# Editing an antibody Fv against a Priestia isochorismatase family protein

Target, an isochorismatase family protein from Priestia: MSIKNVKIFRKNDIENHLKENKIEKVVIVGLTTPHCVSTVTRMSDNLGFETYLVSDATAAFAIKGADNAYYPAEQIHTVSLATLDNEFAKVLTTEELIKKLNLTEAIQS

Starting Fv: VH: QVQLQESGPGLVKPSQTLSLTCSFSGFSLPSSRLKFGWIRQPSGKGLEWLAHILSYGVTFYNPSLKSRLTISKDTSKNQVSLKITSVTAADTAVYFCARIRSGGLRFDSWGQGTLVTVSS VL: DIQMTQSTSSLSASVGDRVTITCRASQSILSFVNWYQQKPGKAVKLLIYWDDTLQSGVPSRFSGSGSGTDYTLTISSLQQEDFATYFCQQSDGGLFTFGQGTKLEIK

The predicted pose of the binder on its target:
């Protein structure tokens, strides 16, 4: 499955991860925060990767809900990040990521 | 409301297998999404991580002890377990279970610990 | 493996003092440093995570700082309930490593 502007690393051999006790880092960027970004972030964490989600490198579109209410893009983005932070990933800005980590291996696939 | 409680044998003889169980309750997430680790502390010494288990069963072990350790989670019983084979006096410690949060792995809720003594 | 060294095993202080506990990594940390408090008879408590983020319910007199190899926990005005043992911890590569602990005692 290919998701535009979202970079993930996927391994088909979960047993090798368990035996080697390896953790690889995954940096999530792209569109959209509530959809593909959210799915890939949750999958990455469930596979045992250290997962970072770059808040200023993801975005959402406004959505009309089933209640006919209009939900602005910023609200969708912020709430989507809140559902992922602390549970599936560390949410941080590009600047924070650069300061904290030198991610030469952030994306492998 | 959130509770973690370790249960163990108290006393174990050398060469036997040490089995520990942590019962958990009160978390607002399904058991399959909860992540747990085991940490031990010998008397008067520091904390030593042993193993952890992430969502849906991915496991990690301290490399210095890896061949002796097995961690598992039973979501139907709300329990996480640790086995340590071939124990010696060096395995005498207080054993803690703790909940893990992702995104900079950390132990944000701990049990009170259970003492295990390895003695003949 | 990354080793975490707390060079001071015991530190004496009085209520009201500003206290700094240090932790040094054997190499630069790609993950974040967390800090824990341990008191006899009580569950271990997470104080600080992501180097400098205060855990919910922890008093604001606690703060964390550091980068690279050098990390500190600071208590700005020591209270009676703060006498305890403090541990730093890192998780780079999915391997958890704790410092040896610093026991904070009444002077």
């Amino acid at each position: 499955m290919s998701i535009k502007n979202v970079k993930i690393f996927r391994k088909n051999d979960i047993e090798n991860h368990l035996k080697e006790n390896k953790i690889e880092k995954v940096v999530i960027v792209g569109l959209t925060t509530p959809h593909c970004v959210s799915t890939v972030t949750r999958m990455s964490d469930n596979l045992g990767f250290e997962t970072y989600l770059v808040s200023d490198a993801t975005a959402a579109f406004a959505i009309k809900g089933a209640d006919n209410a209009y939900y602005p893009a910023e609200q969708i983005h912020t709430v989507s990040l809140a559902t992922l932070d602390n549970e599936f990933a560390k949410v941080l800005t590009t600047e924070e990521l650069i300061k904290k980590l030198n991610l030469t291996e952030a994306i492998q696939s | 409301q959130v509770q973690l409680q370790e249960s163990g044998p108290g006393l174990v003889k050398p060469s036997q297998t040490l089995s520990l169980t942590c019962s958990f309750s009160g978390f607002s997430l399904p058991s399959s999404r909860l992540k747990f680790g085991w940490i031990r502390q010998p008397s008067g010494k520091g904390l030593e991580w042993l193993a952890h288990i992430l969502s849906y069963g991915v496991t990690f072990y301290n490399p210095s002890l890896k061949s002796r350790l097995t961690i598992s989670k039973d979501t139907s019983k709300n329990q996480v377990s640790l086995k340590i084979t071939s124990v010696t006096a060096a395995d005498t410690a207080v054993y803690f279970c703790a909940r893990i949060r992702s995104g900079g792995l950390r132990f944000d809720s701990w049990g009170q610990g259970t003492l295990v003594t390895v003695s003949s | 493996d990354i080793q975490m060294t707390q060079s001071t095993s015991s530190l004496s202080a009085s209520v009201g003092d500003r206290v700094t506990i240090t932790c040094r990594a054997s190499q630069s940390i790609l993950s974040f440093v967390n800090w824990y408090q341990q008191k006899p008879g009580k569950a271990v408590k997470l104080l600080i995570y992501w180097d400098d983020t205060l855990q919910s319910g922890v008093p604001s007199r606690f703060s964390g700082s550091g980068s690279g190899t050098d990390y500190t926990l600071t208590i700005s005005s020591l209270q009676q309930e703060d006498f305890a043992t403090y541990f730093c911890q890192q998780s780079d590569g999915g391997l958890f490593t704790f410092g040896q602990g610093t026991k904070l005692e009444i002077k």

The target site spans helices (including Asp45 and Lys100), strands (Lys25, Glu50, Tyr52, Lys90) and loops (Gly48, Asn86 to Ala89). Structures and outcomes alike are computed, with binding effects predicted from modelled interfaces rather than measured.

Antibody residues are marked HC (heavy chain) or LC (light chain) and numbered sequentially along each chain; unmarked residues are the target's. Each round edits the reference, the best design so far.

## 1. HC G103E

Is it true that HC G103E leaves binding unaffected?

Prediction: No, binding drops. The edit adds bulk and negative charge to CDR-H3, but neither version docks convincingly, so contacts cannot say why.

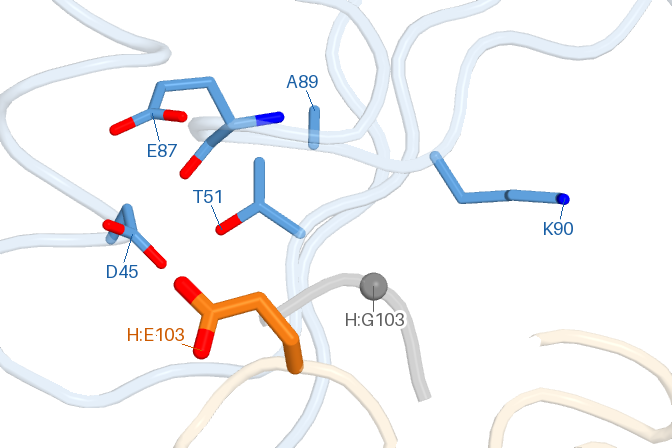
HC G103E (old side chain gray, new orange) with target Asp45, Glu87 and Lys90 (blue). In every panel, a dashed line is a polar contact in that particular model; the discussion ignores those that don't recur across predictions.

## 2. HC Y61T

Is HC Y61T a gain or a loss for binding?

Prediction: Seemingly a loss. CDR-H2 trades an aromatic ring for a small polar group. Both placements are uncertain, leaving the cause open, and the start remains the reference.

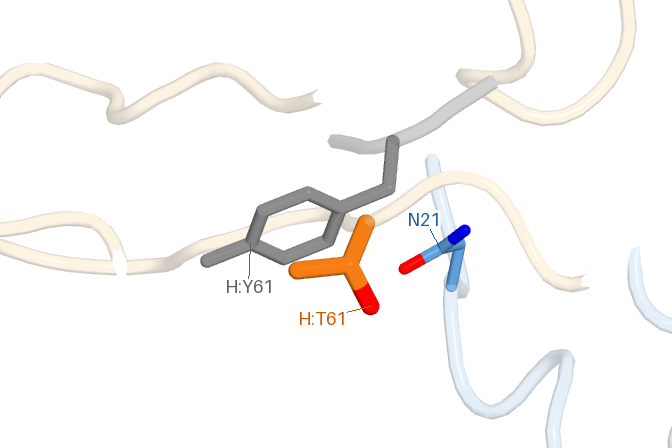
HC Y61T with target Asn21.

## 3. HC I100F

How would you characterise the binding outcome of HC I100F?

Prediction: Improved binding, and the edit is carried forward. The Fv now adopts a credible pose, although the phenylalanine makes no lasting target contact. It may help indirectly by shaping CDR-H3.

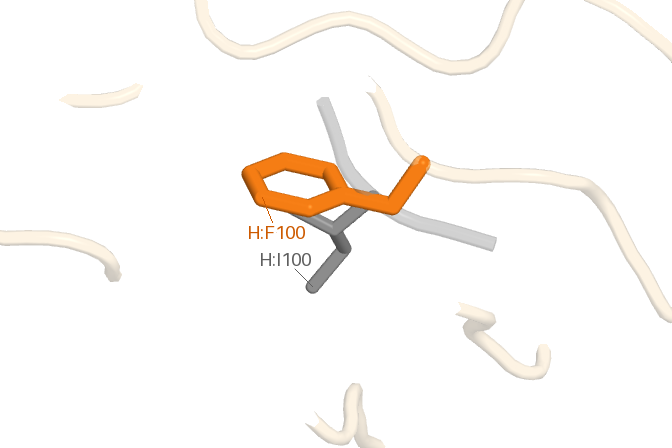
HC I100F, with no target residue close enough to draw.

## 4. HC S102N

Is binding worse or better with HC S102N?

Prediction: Far worse. In the reference, this CDR-H3 serine hydrogen-bonds to Asp45, pairs backbone to backbone with Asn86 and rests against Phe88. With asparagine, no reliable pose emerges, suggesting that the larger amide does not fit.

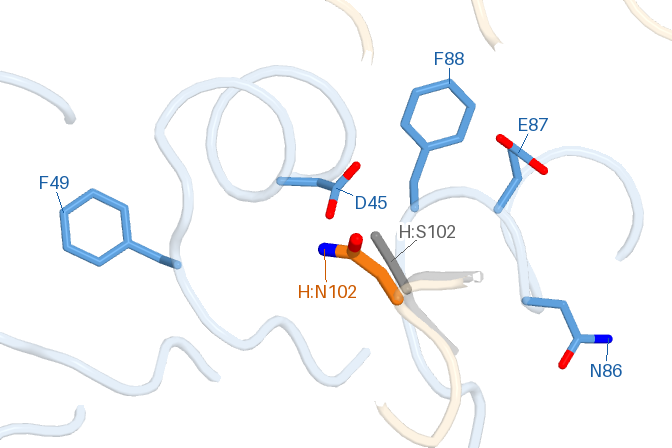
HC S102N overlaid on the reference pose, with target Asp45, Asn86 and Phe88.

## 5. LC D92E

Is it true that LC D92E leaves binding unaffected?

Prediction: No, binding drops. The CDR-L3 aspartate forms a salt bridge with Lys25 while lying near the like-charged Glu50. Glutamate keeps the charge, yet the docking becomes uncertain. Its extra methylene may misplace the carboxylate between attraction and repulsion.

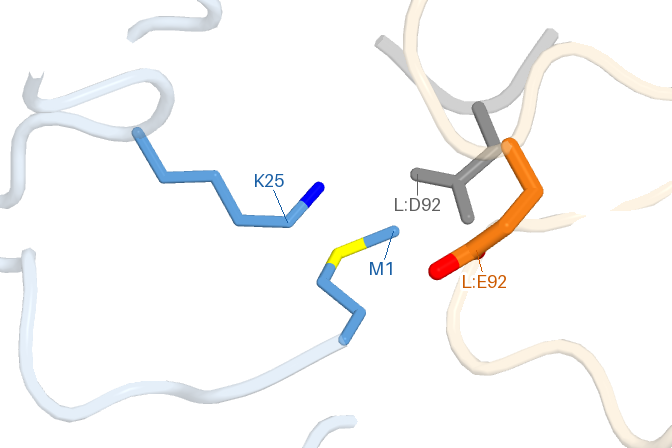
LC D92E overlaid on the reference pose, with target Met1 and Lys25.

## 6. LC Y49L

Is LC Y49L a gain or a loss for binding?

Prediction: Seemingly a loss. This framework tyrosine only grazes Asn86 and Lys90, yet leucine leaves the pose unsettled. Such light contact explains little; perhaps the ring supports neighbouring loops.

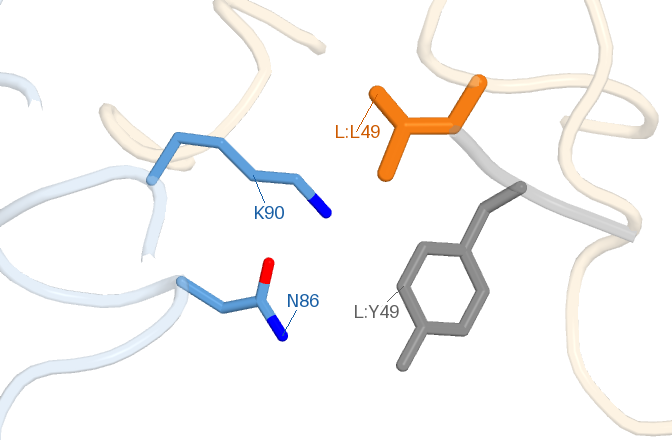
LC Y49L with target Asn86 and Lys90.

## 7. LC D51P

How would you characterise the binding outcome of LC D51P?

Prediction: Greatly impaired binding. The CDR-L2 aspartate forms a salt bridge with Lys100, whereas the proline variant has no dependable placement. Proline removes the charge and constrains the backbone, and either could be responsible.

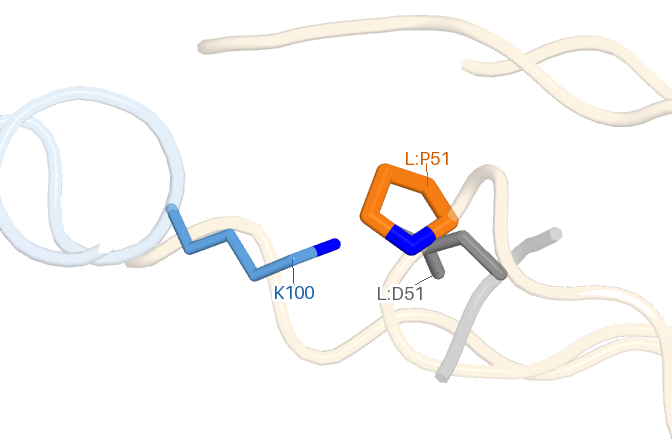
LC D51P with target Lys100.

## 8. HC R33L

Is binding worse or better with HC R33L?

Prediction: Better, and the reference becomes HC I100F + HC R33L. The CDR-H1 arginine lies against Phe88 but brings positive charge near Arg42. Leucine merely brushes Glu87 and Phe88, so relief of repulsion plausibly outweighs the reduced packing.

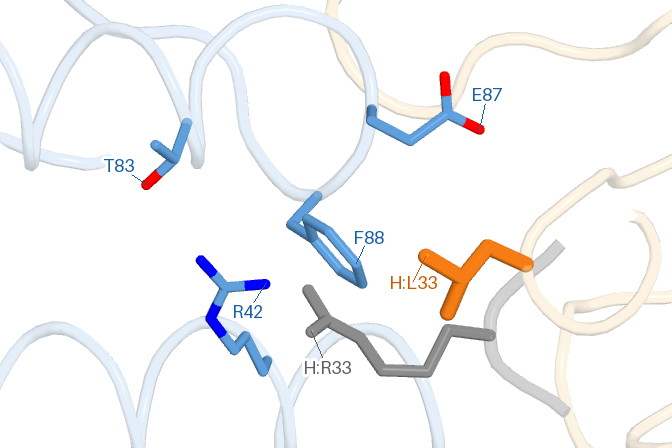
HC R33L with target Arg42, Glu87 and Phe88.

## 9. LC L95I

Is it true that LC L95I leaves binding unaffected?

Prediction: Yes, essentially unaffected, and leucine stays. Neither isomer consistently touches the target from this CDR-L3 position, which fits a neutral exchange.

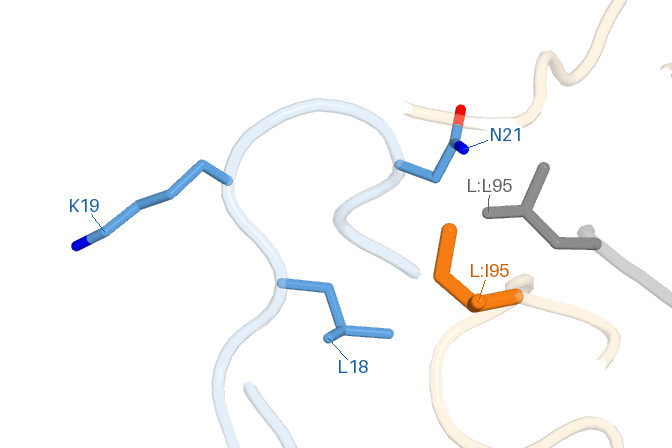
LC L95I with target Leu18, Lys19 and Asn21.

## 10. HC G103Q

Is HC G103Q a gain or a loss for binding?

Prediction: Seemingly a large loss. The glycine's backbone hydrogen-bonds to that of Asn86, and glutamine leaves the Fv without a convincing pose. Since glutamate also loses in round 1, charge alone is an unlikely cause. The loop probably needs glycine's small size or backbone freedom.

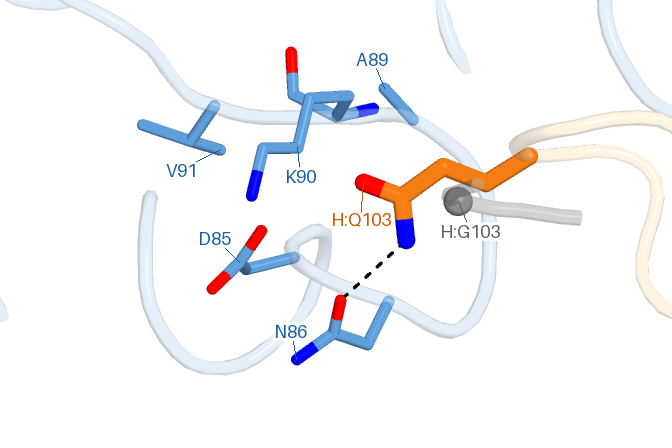
HC G103Q with target Asp85, Asn86 and Lys90.

## 11. LC F32T

How would you characterise the binding outcome of LC F32T?

Prediction: Improved binding, and the edit joins the reference. The CDR-L1 phenylalanine presses against Tyr52 and Lys100, while threonine only skims Lys100. The pose shifts: LC Ile29 gains a backbone hydrogen bond to Lys25, LC Leu30 settles against Lys25 and Tyr52, and HC Lys35 loses its salt bridge with Glu87. Removing the ring apparently lets the rest of CDR-L1 sit closer.

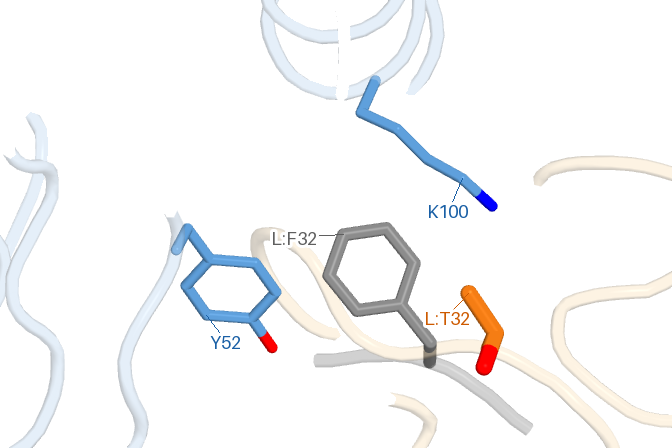
LC F32T with target Tyr52 and Lys100.

## 12. HC R101L

Is binding worse or better with HC R101L?

Prediction: Neither; it is about unchanged, and arginine stays. A CDR-H3 salt bridge with Glu87 gives way to faint contact with Asn86 and Glu87. That bridge seems dispensable, perhaps because HC Arg99 also pairs with Glu87 in the reference.

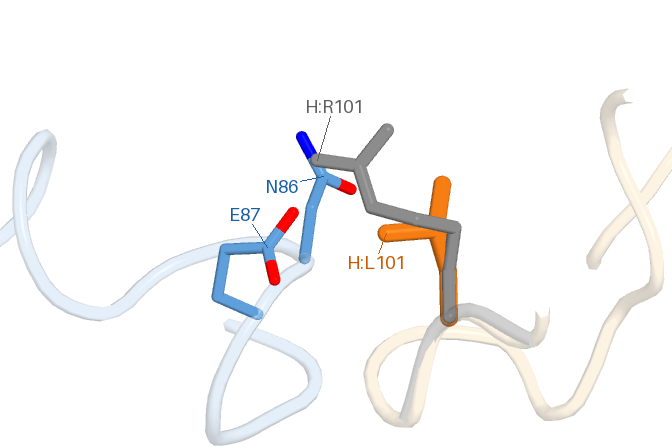
HC R101L with target Asn86 and Glu87.

## 13. HC S102H

Is it true that HC S102H leaves binding unaffected?

Prediction: No, binding drops sharply. Serine still engages Asp45, Asn86 and Phe88, but the histidine variant cannot be placed with confidence. As with asparagine, crowding is a likely cause.

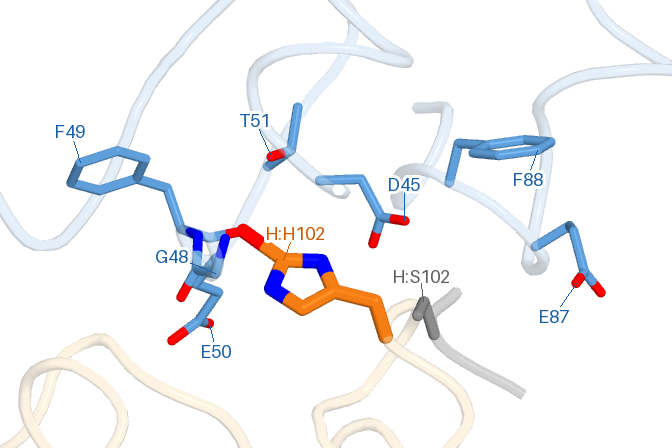
HC S102H with target Asp45, Glu87 and Phe88.

## 14. LC L30W

Is LC L30W a gain or a loss for binding?

Prediction: Seemingly neither; a wash, so leucine stays. Both CDR-L1 side chains nestle among Lys25, Tyr52, Leu97, Lys100 and Leu101. Leucine's backbone hydrogen bond to Tyr52 gives way to tryptophan's hydrogen bonds with Glu50 and Tyr52, plus a backbone bond to Lys100. Elsewhere, LC Trp50 gains packing against Leu92, while LC Ile29 loses its bond to Lys25. These changes may cancel.

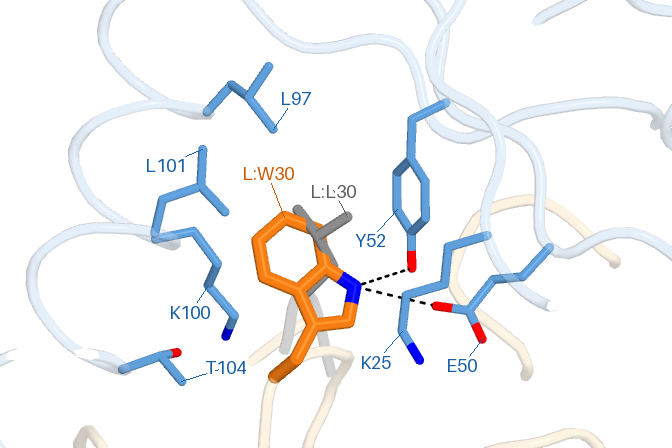
LC L30W with target Lys25, Glu50, Tyr52, Leu97, Lys100 and Leu101.

## 15. LC G93N

How would you characterise the binding outcome of LC G93N?

Prediction: Essentially unchanged binding, so glycine stays. This CDR-L3 glycine scarcely meets Lys25 and Glu50. Asparagine hydrogen-bonds to Glu24 and Lys25, leans on Glu24 and makes a backbone hydrogen bond to Glu50. The new bonds may only repay the cost of displacing water.

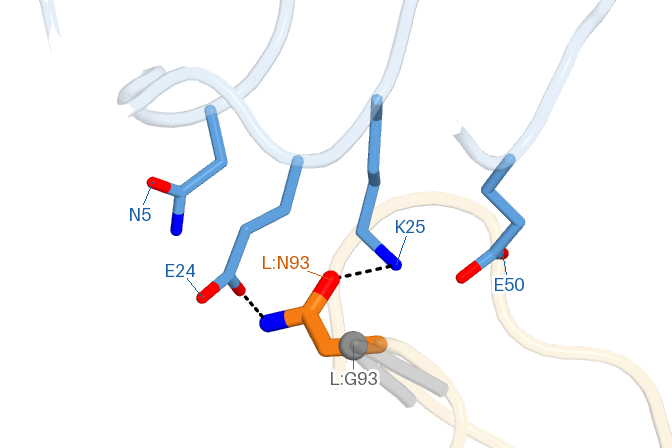
LC G93N with target Glu24, Lys25 and Glu50.

## 16. HC S102T

Is binding worse or better with HC S102T?

Prediction: Worse, so serine stays. Threonine keeps the bonds to Asp45 and Asn86 and the contact with Phe88, adding packing against Asp45 and Ala89, while LC Gln27 reaches Ile107. The contacts do not explain the loss, though the extra methyl may strain a space that suits asparagine and histidine even less.

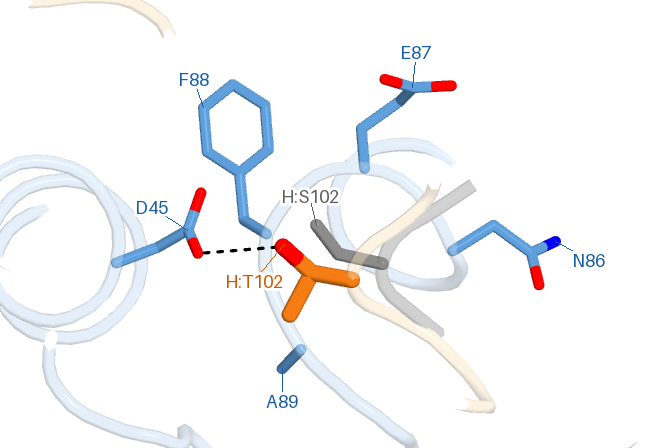
HC S102T with target Asp45, Asn86, Phe88 and Ala89.

## What the target wants

The best design, HC R33L + HC I100F + LC F32T, is predicted to bind far better than the start, with moderate confidence in its interface.

Final Fv: VH: QVQLQESGPGLVKPSQTLSLTCSFSGFSLPSSLLKFGWIRQPSGKGLEWLAHILSYGVTFYNPSLKSRLTISKDTSKNQVSLKITSVTAADTAVYFCARFRSGGLRFDSWGQGTLVTVSS VL: DIQMTQSTSSLSASVGDRVTITCRASQSILSTVNWYQQKPGKAVKLLIYWDDTLQSGVPSRFSGSGSGTDYTLTISSLQQEDFATYFCQQSDGGLFTFGQGTKLEIK

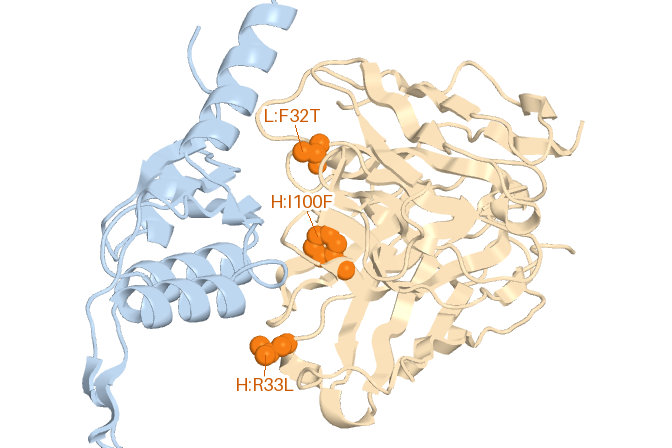
The final complex, target pale blue and binder pale orange, with side chains that differ from the start as orange spheres.

On the heavy chain, the predictions favor small residues where CDR-H3 meets the Asn86 backbone: HC Ser102, which also bonds to Asp45, and HC Gly103. They prefer phenylalanine to isoleucine at HC 100, and neutral leucine to arginine at HC 33. In the model, HC Lys35 pairs with Asp45 and HC Arg99 with Glu87, while HC Tyr56, HC Val58 and HC Phe60 cover Asn46 to Gly48, though no round tests these positions.

On the light chain, they favor aspartates at LC 51 and LC 92, facing Lys100 and Lys25, and tyrosine at LC 49. Hydrophobic leucine or tryptophan suits LC 30, with a smaller residue such as threonine at LC 32.

They argue against enlarging HC 102 or HC 103, lengthening the acid at LC 92, putting proline at LC 51, or placing positive charge beside Arg42. Extra contacts alone do not ensure better predicted binding.